The target is the E2 binding domain-containing protein from Eptatretus burgeri.

Target sequence: MVFNDADGLYTYTYEAEQKEDCAACSQIPQDLTFPSSAKLQHVLNHLMESSALQMKCPAITATIHGRNKTLYMQTVASIEERTRPNLTKTLTELGLSDGQELAVADVTSPQTLLFRLCLKSGA

Starting binder: SNPSPSSSSKAALKKALIKAIEKILEKLYEIELELDEEEKKGKGKKGKKEKKELAAILRALMRAAIKLLAMLRSS

Computed backbone of the complex, before any changes:
């Protein structure tokens, strides 16, 4: 893992610099790739289960045609209940297209993380 | 150090702030839904610039409130 390169020494230095860089660079959207038929639930599961993210109680928002849309907000229980029906809708049903930016925050970090949705599949 | 009222009082204050921000987010979300409804019904408010400004302010307030909530819960 950390020793996947033969030199080993450069591997440790590279990972440390990249992690610090990632922690400071909320301005650069991270790509999230899903089939166009995926549901918002799949995005939520990725945000919570990814070892790099491990978000708790995430709030997923997007700006669609200049309007703020709260897609799902687990951050506040009453809003979670009202946005929960969105989890079973596909990303395209929610108005999300390829290249859509998502802004996500959770209770483990004060930073809002930016993601770019990459929708794949012609099926 | 005894009875550690600063530690207990800070936890109670943090919890109260969290609840207050949650209520603010609930109201902001209701406003988001109302703005979406107004657009669908074509119920035109005068001053399209004011509508855009309100939407931008709402977006900024929701982001700020979510960020504050995350900061309070992580501290």
């Amino acid at each position: 893992m950390v020793f996947n390169d033969a030199d080993g020494l450069y591997t440790y230095t590279y990972e440390a610099e990249q992690k610090e860089d990632c922690a400071a660079c909320s301005q650069i959207p991270q790509d999230l790739t899903f089939p166009s038929s995926a549901k918002l639930q799949h995005v939520l599961n990725h945000l919570m289960e990814s070892s790099a993210l491990q978000m708790k109680c995430p709030a997923i928002t997007a700006t669609i045609h200049g309007r703020n849309k709260t897609l799902y907000m687990q951050t506040v229980a009453s809003i979670e209940e009202r946005t929960r029906p969105n989890l079973t809708k596909t990303l395209t049903e929610l108005g999300l297209s390829d290249g859509q930016e998502l802004a996500v925050a959770d209770v483990t970090s004060p930073q809002t993380l930016l993601f770019r949705l990459c929708l794949k599949s012609g099926a | 150090s005894n009875p550690s009222p600063s530690s207990s009082s800070k936890a109670a204050l943090k919890k109260a702030l969290i609840k207050a921000i949650e209520k603010i987010l609930e109201k902001l979300y209701e406003i988001e839904l109302e703005l979406d409804e107004e657009e669908k019904k074509g119920k035109g408010k005068k001053g399209k610039k004011e509508k855009k400004e309100l939407a931008a302010i709402l977006r900024a307030l929701m982001r700020a409130a979510i960020k504050l909530l995350a900061m309070l819960r992580s501290s």

All structures and outcomes here come from comparing computed models, not from measurements.

Design 1 makes the substitutions E26Y, R73Q and S74G in the starting binder, the first parent. E26 contacts target V76 and S78, R73 contacts target T75 and V107, and S74 grazes the target's V107–P110 loop. Is the interaction likely to be reinforced?

Result: No, likely left about as is, so the parent stays. Hydrogen bonds to target S78 and T75 disappear, as does binder E30's salt bridge to target R82. Y26 hydrogen-bonds to that arginine instead, which may compensate.

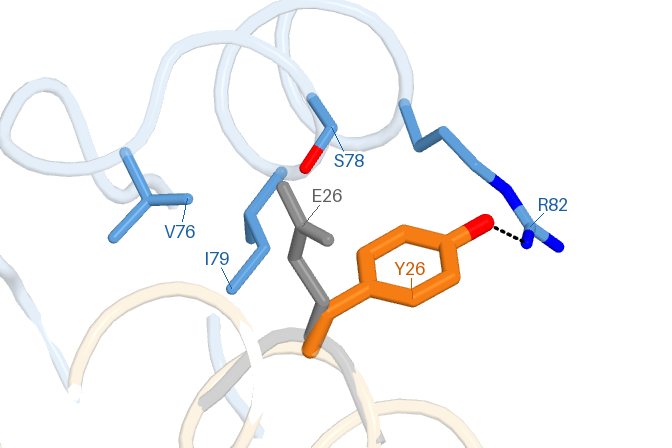
E26Y beside target V76, S78, I79 and R82, with the old side chain gray, the new one orange and target residues blue. The close-ups each come from a single predicted structure, whose polar contacts are dashed; the text follows the consensus of the predictions, so the two can differ.

Design 2 carries E39L, A55K and R59H. E39 rests on target R67, A55 brushes target G66, and R59 hydrogen-bonds to that glycine's backbone. Is predicted binding up, down or flat?

Result: Down, sharply. The binder cannot be placed reliably, so no new contacts can explain the fall.

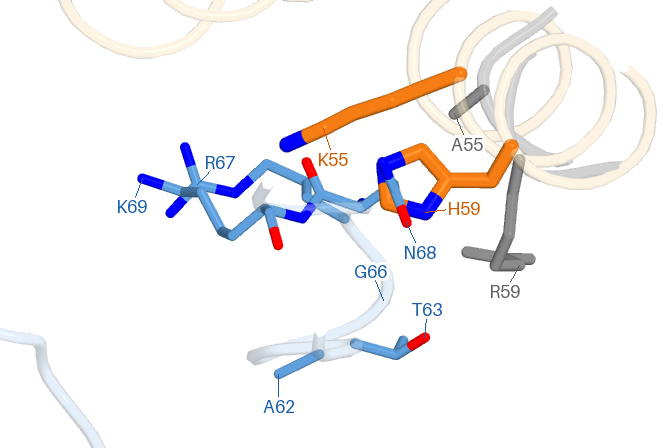
R59H and A55K, laid onto the parent's pose, near target A62, T63 and G66–K69.

Design 3 combines Y29E, E30R and S74D. Y29 lies against target T70, I79, R82 and T83, E30 pairs with target R82, and S74 makes only glancing contact. Is it predicted to bind more tightly than the parent?

Result: No, less tightly. E29 takes over the salt bridge, R30 disengages, D74 meets target V107, and binder E32 loses its hydrogen bonds to target T70. Removing the aromatic ring may unsettle this patch.

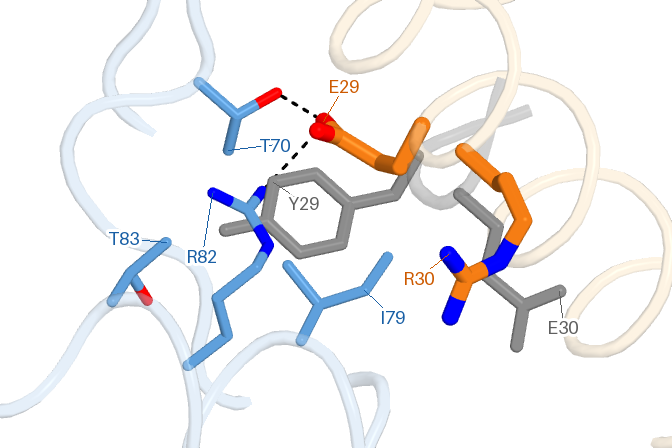
Y29E and E30R with target T70, I79, R82 and T83.

Design 4 introduces A56R, I66V and M71I. A56 has no stable partner, I66 touches target M73, and M71 touches target P110. Are these substitutions likely to reinforce the interaction?

Result: Yes, likely reinforced, and this becomes the parent. V66 still touches target M73, while R56 and I71 make no lasting contact. The contacts do not explain the gain.

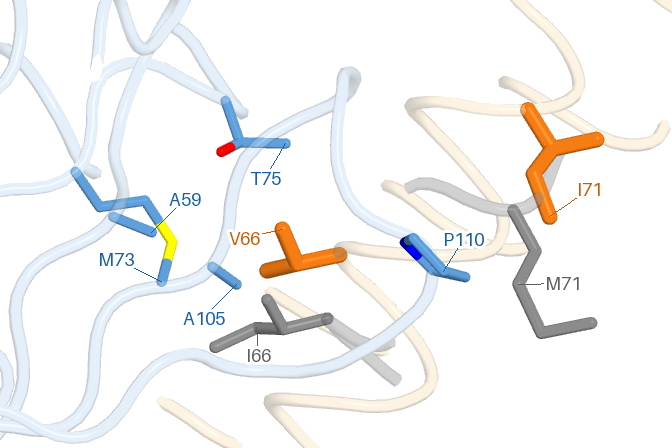
I66V and M71I among target A59, M73, T75, A105 and P110.

Design 5 pairs E22F with K51R. E22 lies against target V76, and K51 grazes target G66. Does predicted binding go up, go down or stay flat?

Result: Down. F22 stays on target V76 and R51 is free. Binder E30, L69 and R73 lose interactions with target R82 and T75, suggesting a shift in how the helices sit.

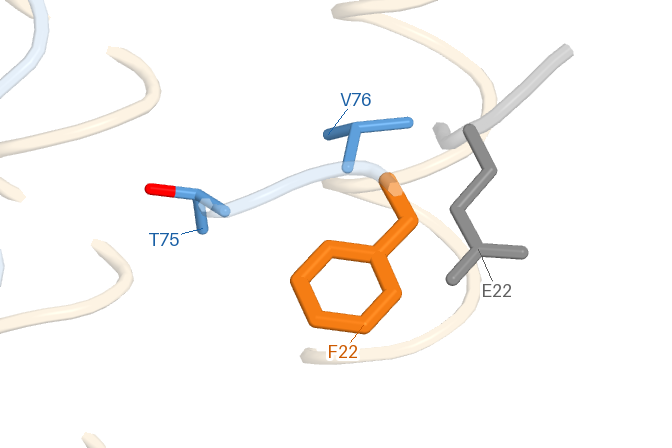
E22F beside target T75 and V76.

Design 6 makes E26N, L33D and L58T. E26 hydrogen-bonds to target S78, while L33 and L58 skim target R82 and N68, respectively. Is tighter binding expected?

Result: No, far weaker, with no dependable binding pose. The leucines hardly reach the target, so their polar replacements may harm the binder's own fold.

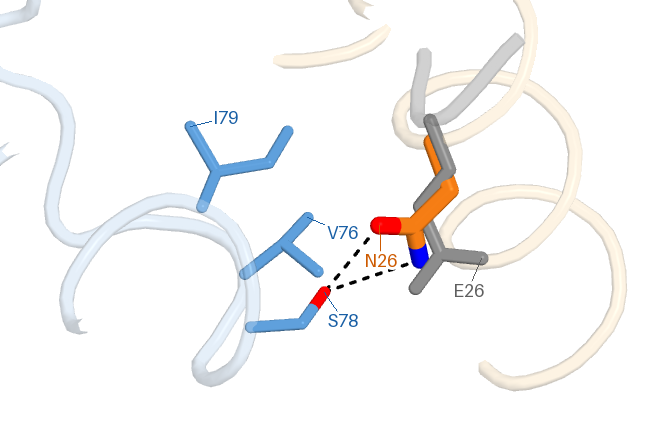
E26N near target V76, S78 and I79.

Design 7 carries R59Q and R63K. R59 hydrogen-bonds to target T63, and binder R63 brushes target T112. Is the interaction likely to be reinforced?

Result: No, likely undermined. Q59 rests on target N68 without the old hydrogen bond, and K63 remains marginal. Arginine's reach at position 59 may matter, though neither substitution is tested alone.

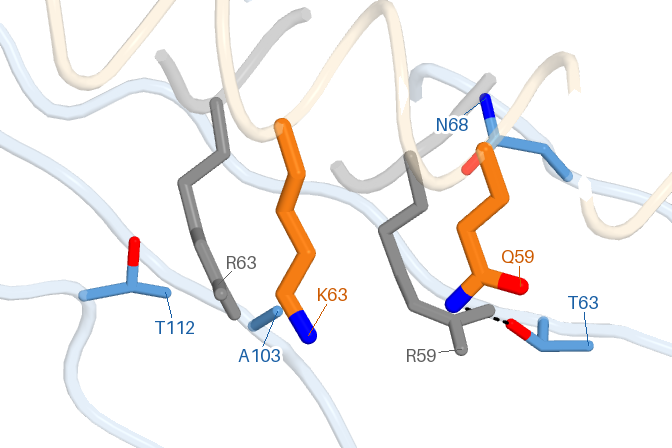
R59Q and R63K with target T63, N68, A103 and T112.

Design 8 combines Y29M, D36W and K67S. Y29 covers the patch around target I79, D36 forms salt bridges with target R67 and K69, and binder K67 skims target P110–T112. Up, down or flat for predicted binding?

Result: Down, by a wide margin. M29 misses target T83, S67 loses touch, and binder E30's salt bridge breaks. W36 lies against target I64, R67 and K69 and bonds to the target N68 backbone, perhaps a poor exchange for charge pairing.

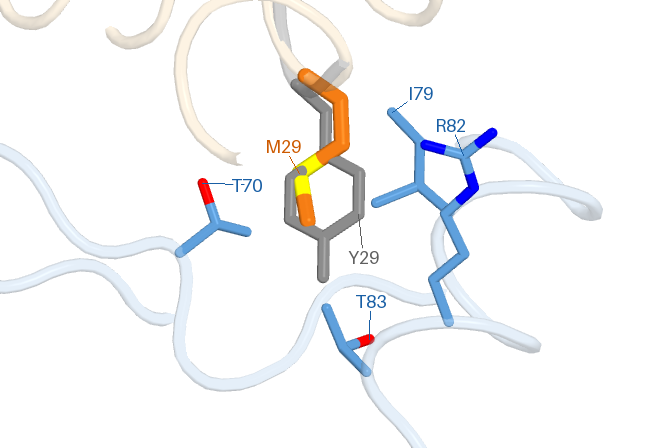
Y29M with target T70, I79, R82 and T83, the old binder laid onto the new pose.

Design 9 introduces E22R, E26Y and R63L. Both glutamates touch target V76, E26 also bonds to target S78, and R63 grazes target T112. Is it predicted to bind more tightly than the parent?

Result: No, less tightly. R22 keeps target V76, Y26 meets target S78 and I79, and L63 meets target T112. Losing the serine hydrogen bond and binder E30's salt bridge may outweigh this packing.

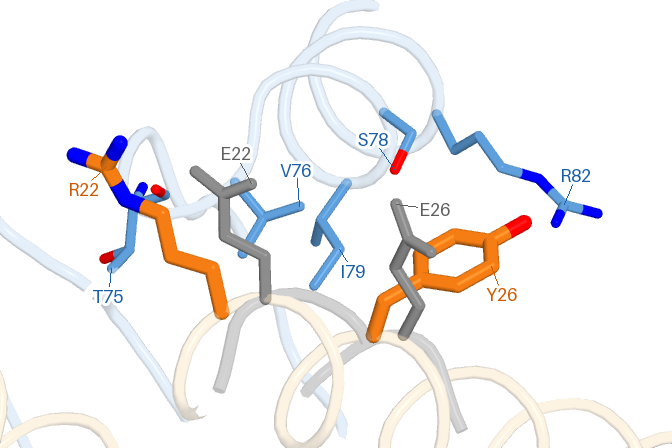
E26Y and E22R near target T75, V76, S78, I79 and R82.

Design 10 makes E22L and K67I. E22 sits on target V76, and K67 just reaches target P110–T112. Are these substitutions likely to reinforce the interaction?

Result: No, likely undermined. L22 keeps target V76 and I67 settles on target P110, so the contacts offer no clear cause.

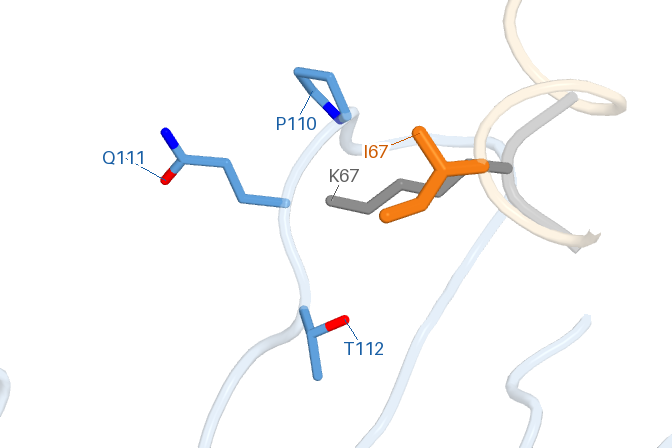
K67I beside target P110, Q111 and T112.

Design 11 carries E32Y, L69A and R73E. E32 hydrogen-bonds to target N68 and T70, L69 leans on target T75, and R73 bonds to that residue's backbone. Is predicted binding up, down or flat?

Result: Down, steeply, and no trustworthy complex emerges. Tyrosine may fit the polar site badly, and glutamate cannot replace arginine as a hydrogen-bond donor.

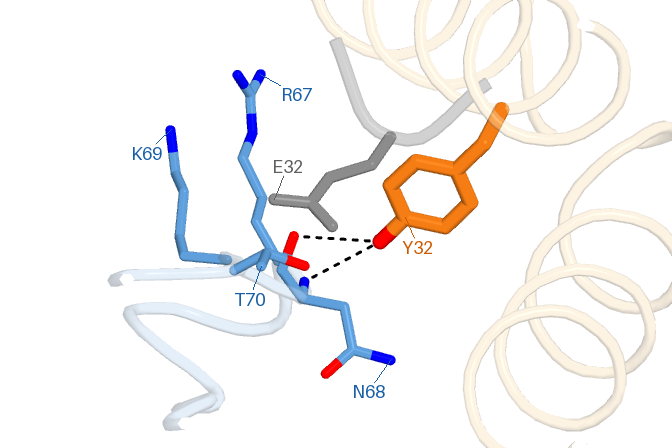
E32Y with target R67, N68, K69 and T70.

Design 12 combines E30R, L35F and R63K. E30 pairs with target R82, while L35 and R63 lightly touch target R67 and T112, respectively. Is it expected to bind more tightly?

Result: No, less tightly. K63 gains a hydrogen bond to target T112, but R30 and F35 find no stable partner. Reversing the charge beside target R82 is a plausible cost.

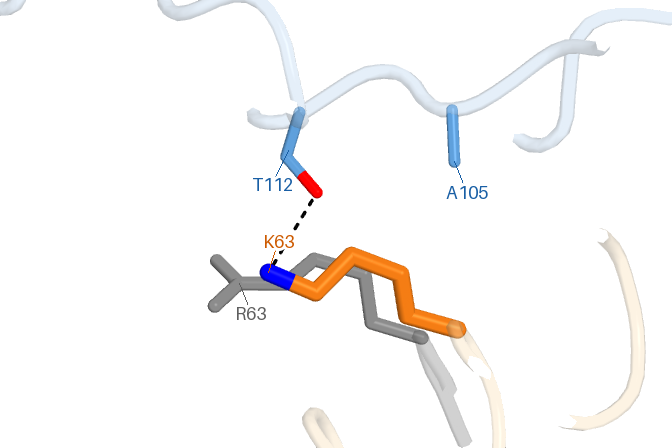
R63K near target A105 and T112.

Design 13 introduces L25W, E26K and A55T. L25 nestles against target M73 and V76, E26 bonds to target S78, and A55 skims target G66–N68. Is the interaction likely to be reinforced?

Result: No, likely badly undermined, leaving the binder's placement uncertain. Tryptophan's bulk or lysine's opposite charge could be responsible.

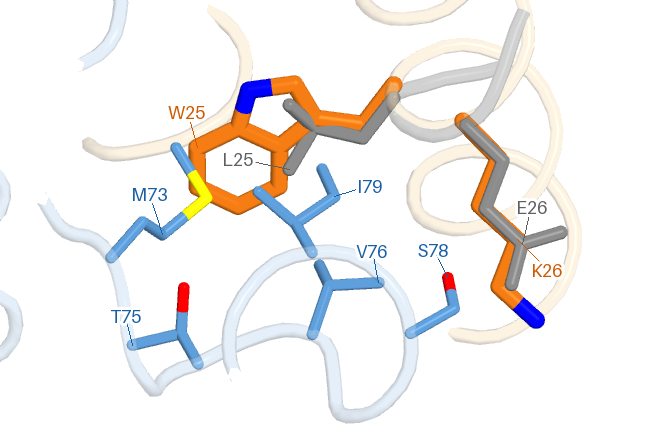
L25W and E26K among target M73, T75, V76, S78 and I79.

Design 14 pairs K52R with M62Q. K52 has no lasting target contact, and M62 only brushes target N68, T70 and M73. Does predicted binding go up, go down or stay flat?

Result: Up, and this becomes the parent. Q62 hydrogen-bonds to target N68 and T70 and rests against target M73. Its amide probably suits these polar neighbours better than methionine does, although the accompanying R52, still without a partner, may contribute indirectly.

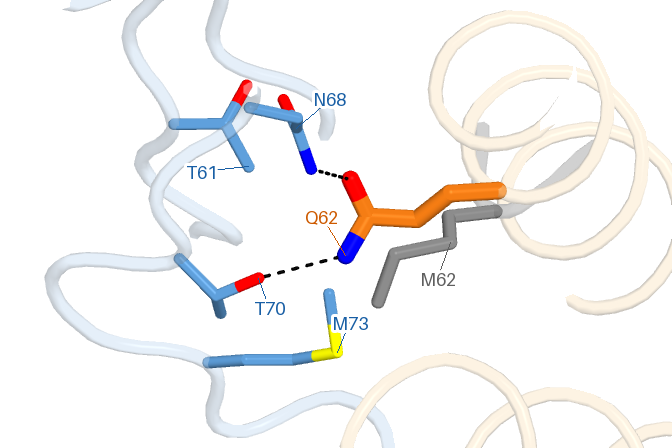
M62Q with target T61, N68, T70 and M73.

Design 15 makes E39D, K67G and S74N. In this parent, E39 forms a salt bridge with target R67, binder K67 lies on target P110, and S74 is free. Is tighter binding predicted?

Result: Yes, tighter, and this becomes the parent. D39 keeps the salt bridge, G67 nearly lets go, and N74 hydrogen-bonds to the target V107 backbone. Target R67 gains contact with binder K51 and A55 but loses its pairing with binder D36. The new bond and repacking may both help.

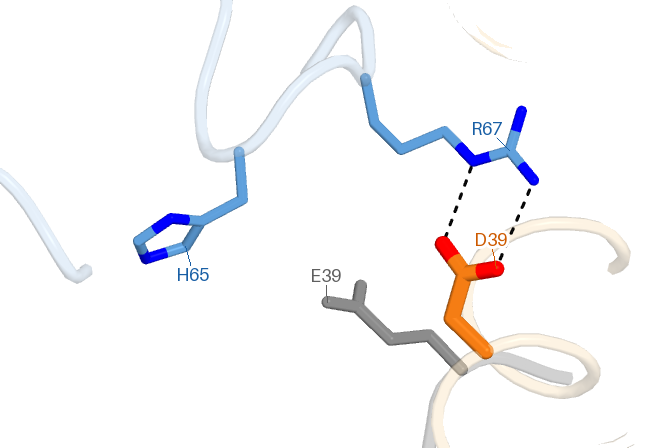
E39D beside target H65 and R67.

Design 16 carries L25V, Q62W and R63K. L25 touches target V76, Q62 bonds to target N68 and T70, and R63 rests on target T112. Are these substitutions likely to reinforce the interaction?

Result: No, likely undermined. V25 touches target M73 and V76, W62 lies against target A59, T61 and M73, and K63 loosens. The hydrogen bonds lost at binder positions 62 and 59 may account for the decline.

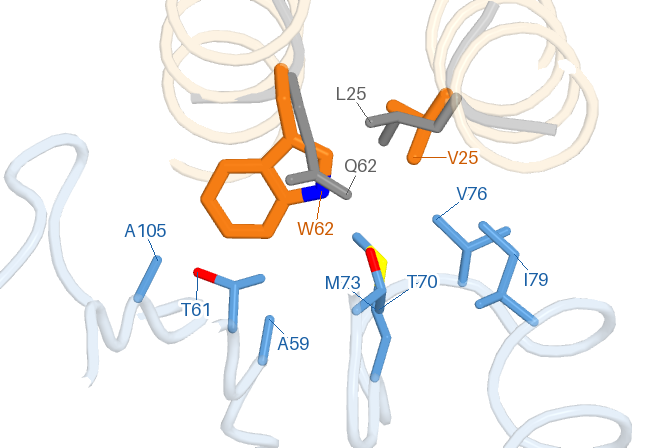
Q62W and L25V among target A59, T61, T70, M73 and V76.

Design 17 combines E22Y, E32D and L35D. E22 touches target V76, E32 bonds to the side chain and backbone of target T70, and L35 leans on target R67. Up, down or flat for predicted binding?

Result: Down, heavily. Y22 keeps its partner, but D32 reaches only target N68 and D35 scarcely meets target R67. Aspartate at position 32 seems too short, despite having the same charge.

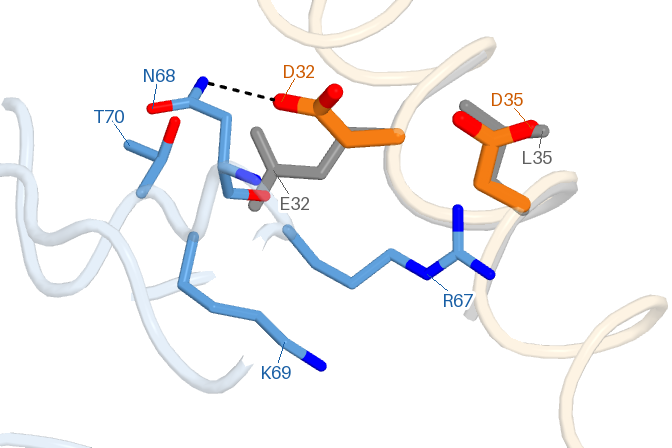
E32D and L35D with target R67, N68, K69 and T70.

Design 18 introduces E30R, G67A and L69R. E30 pairs with target R82, G67 grazes target P110, and L69 skims target T75 and V76. Is it predicted to bind more tightly than the parent?

Result: No, less tightly. A67 meets target P110 and R69 hydrogen-bonds to target T75, but R30 again forfeits the salt bridge. That loss, with reduced packing against target M73 and V107, probably outweighs the gains.

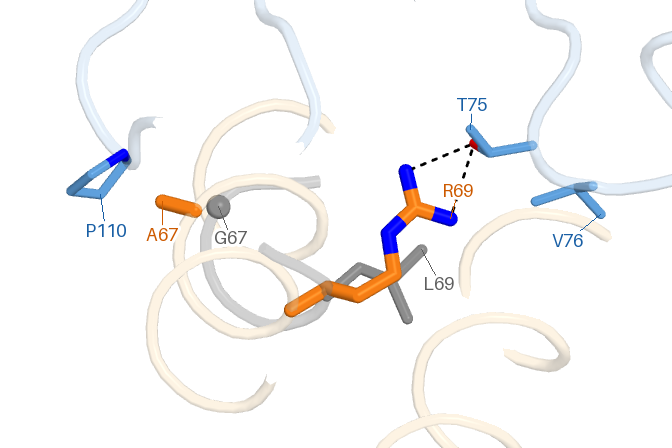
L69R and G67A near target T75, V76 and P110.

The best overall is design 15, predicted to bind far better than the starting binder. It carries E39D, K52R, A56R, M62Q, I66V, K67G, M71I and S74N.

Final sequence: SNPSPSSSSKAALKKALIKAIEKILEKLYEIELELDEEDKKGKGKKGKKEKRELARILRALQRAAVGLLAILRNS

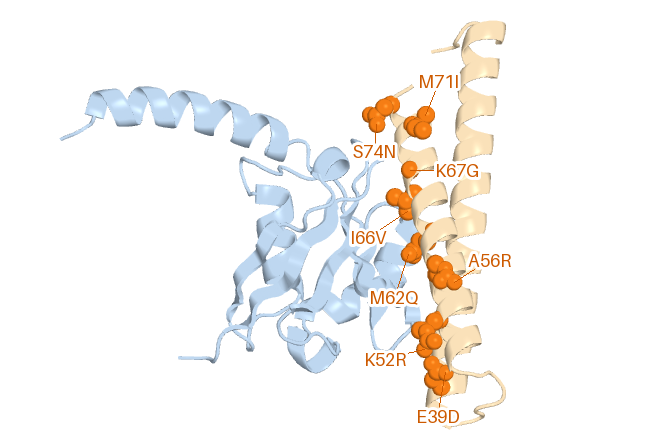
The final complex, with the target pale blue, the binder pale orange and side chains that differ from the start as orange spheres.

On the binder's first helix, the predictions favor acidic side chains facing the target's basic ones: E30 for target R82, D36 for target K69 and D39 for target R67. They also favor glutamate's length at position 32 for hydrogen bonds to target T70, E26 for target S78, an aromatic Y29 over target I79, and E22 and L25 against target V76.

On the second helix, they favor hydrogen-bonding side chains: Q62 for target N68 and T70, R59 for target T63, and R73 and N74 for the target backbone at T75 and V107.

The predictions disfavor reversing the charge at binder position 30, shortening or enlarging E32, replacing E22 or Y29, exchanging polar contacts for tryptophan at 36 or 62, and turning L33 or L35 into aspartate. Because every design changes several residues together, each single-position preference remains an inference.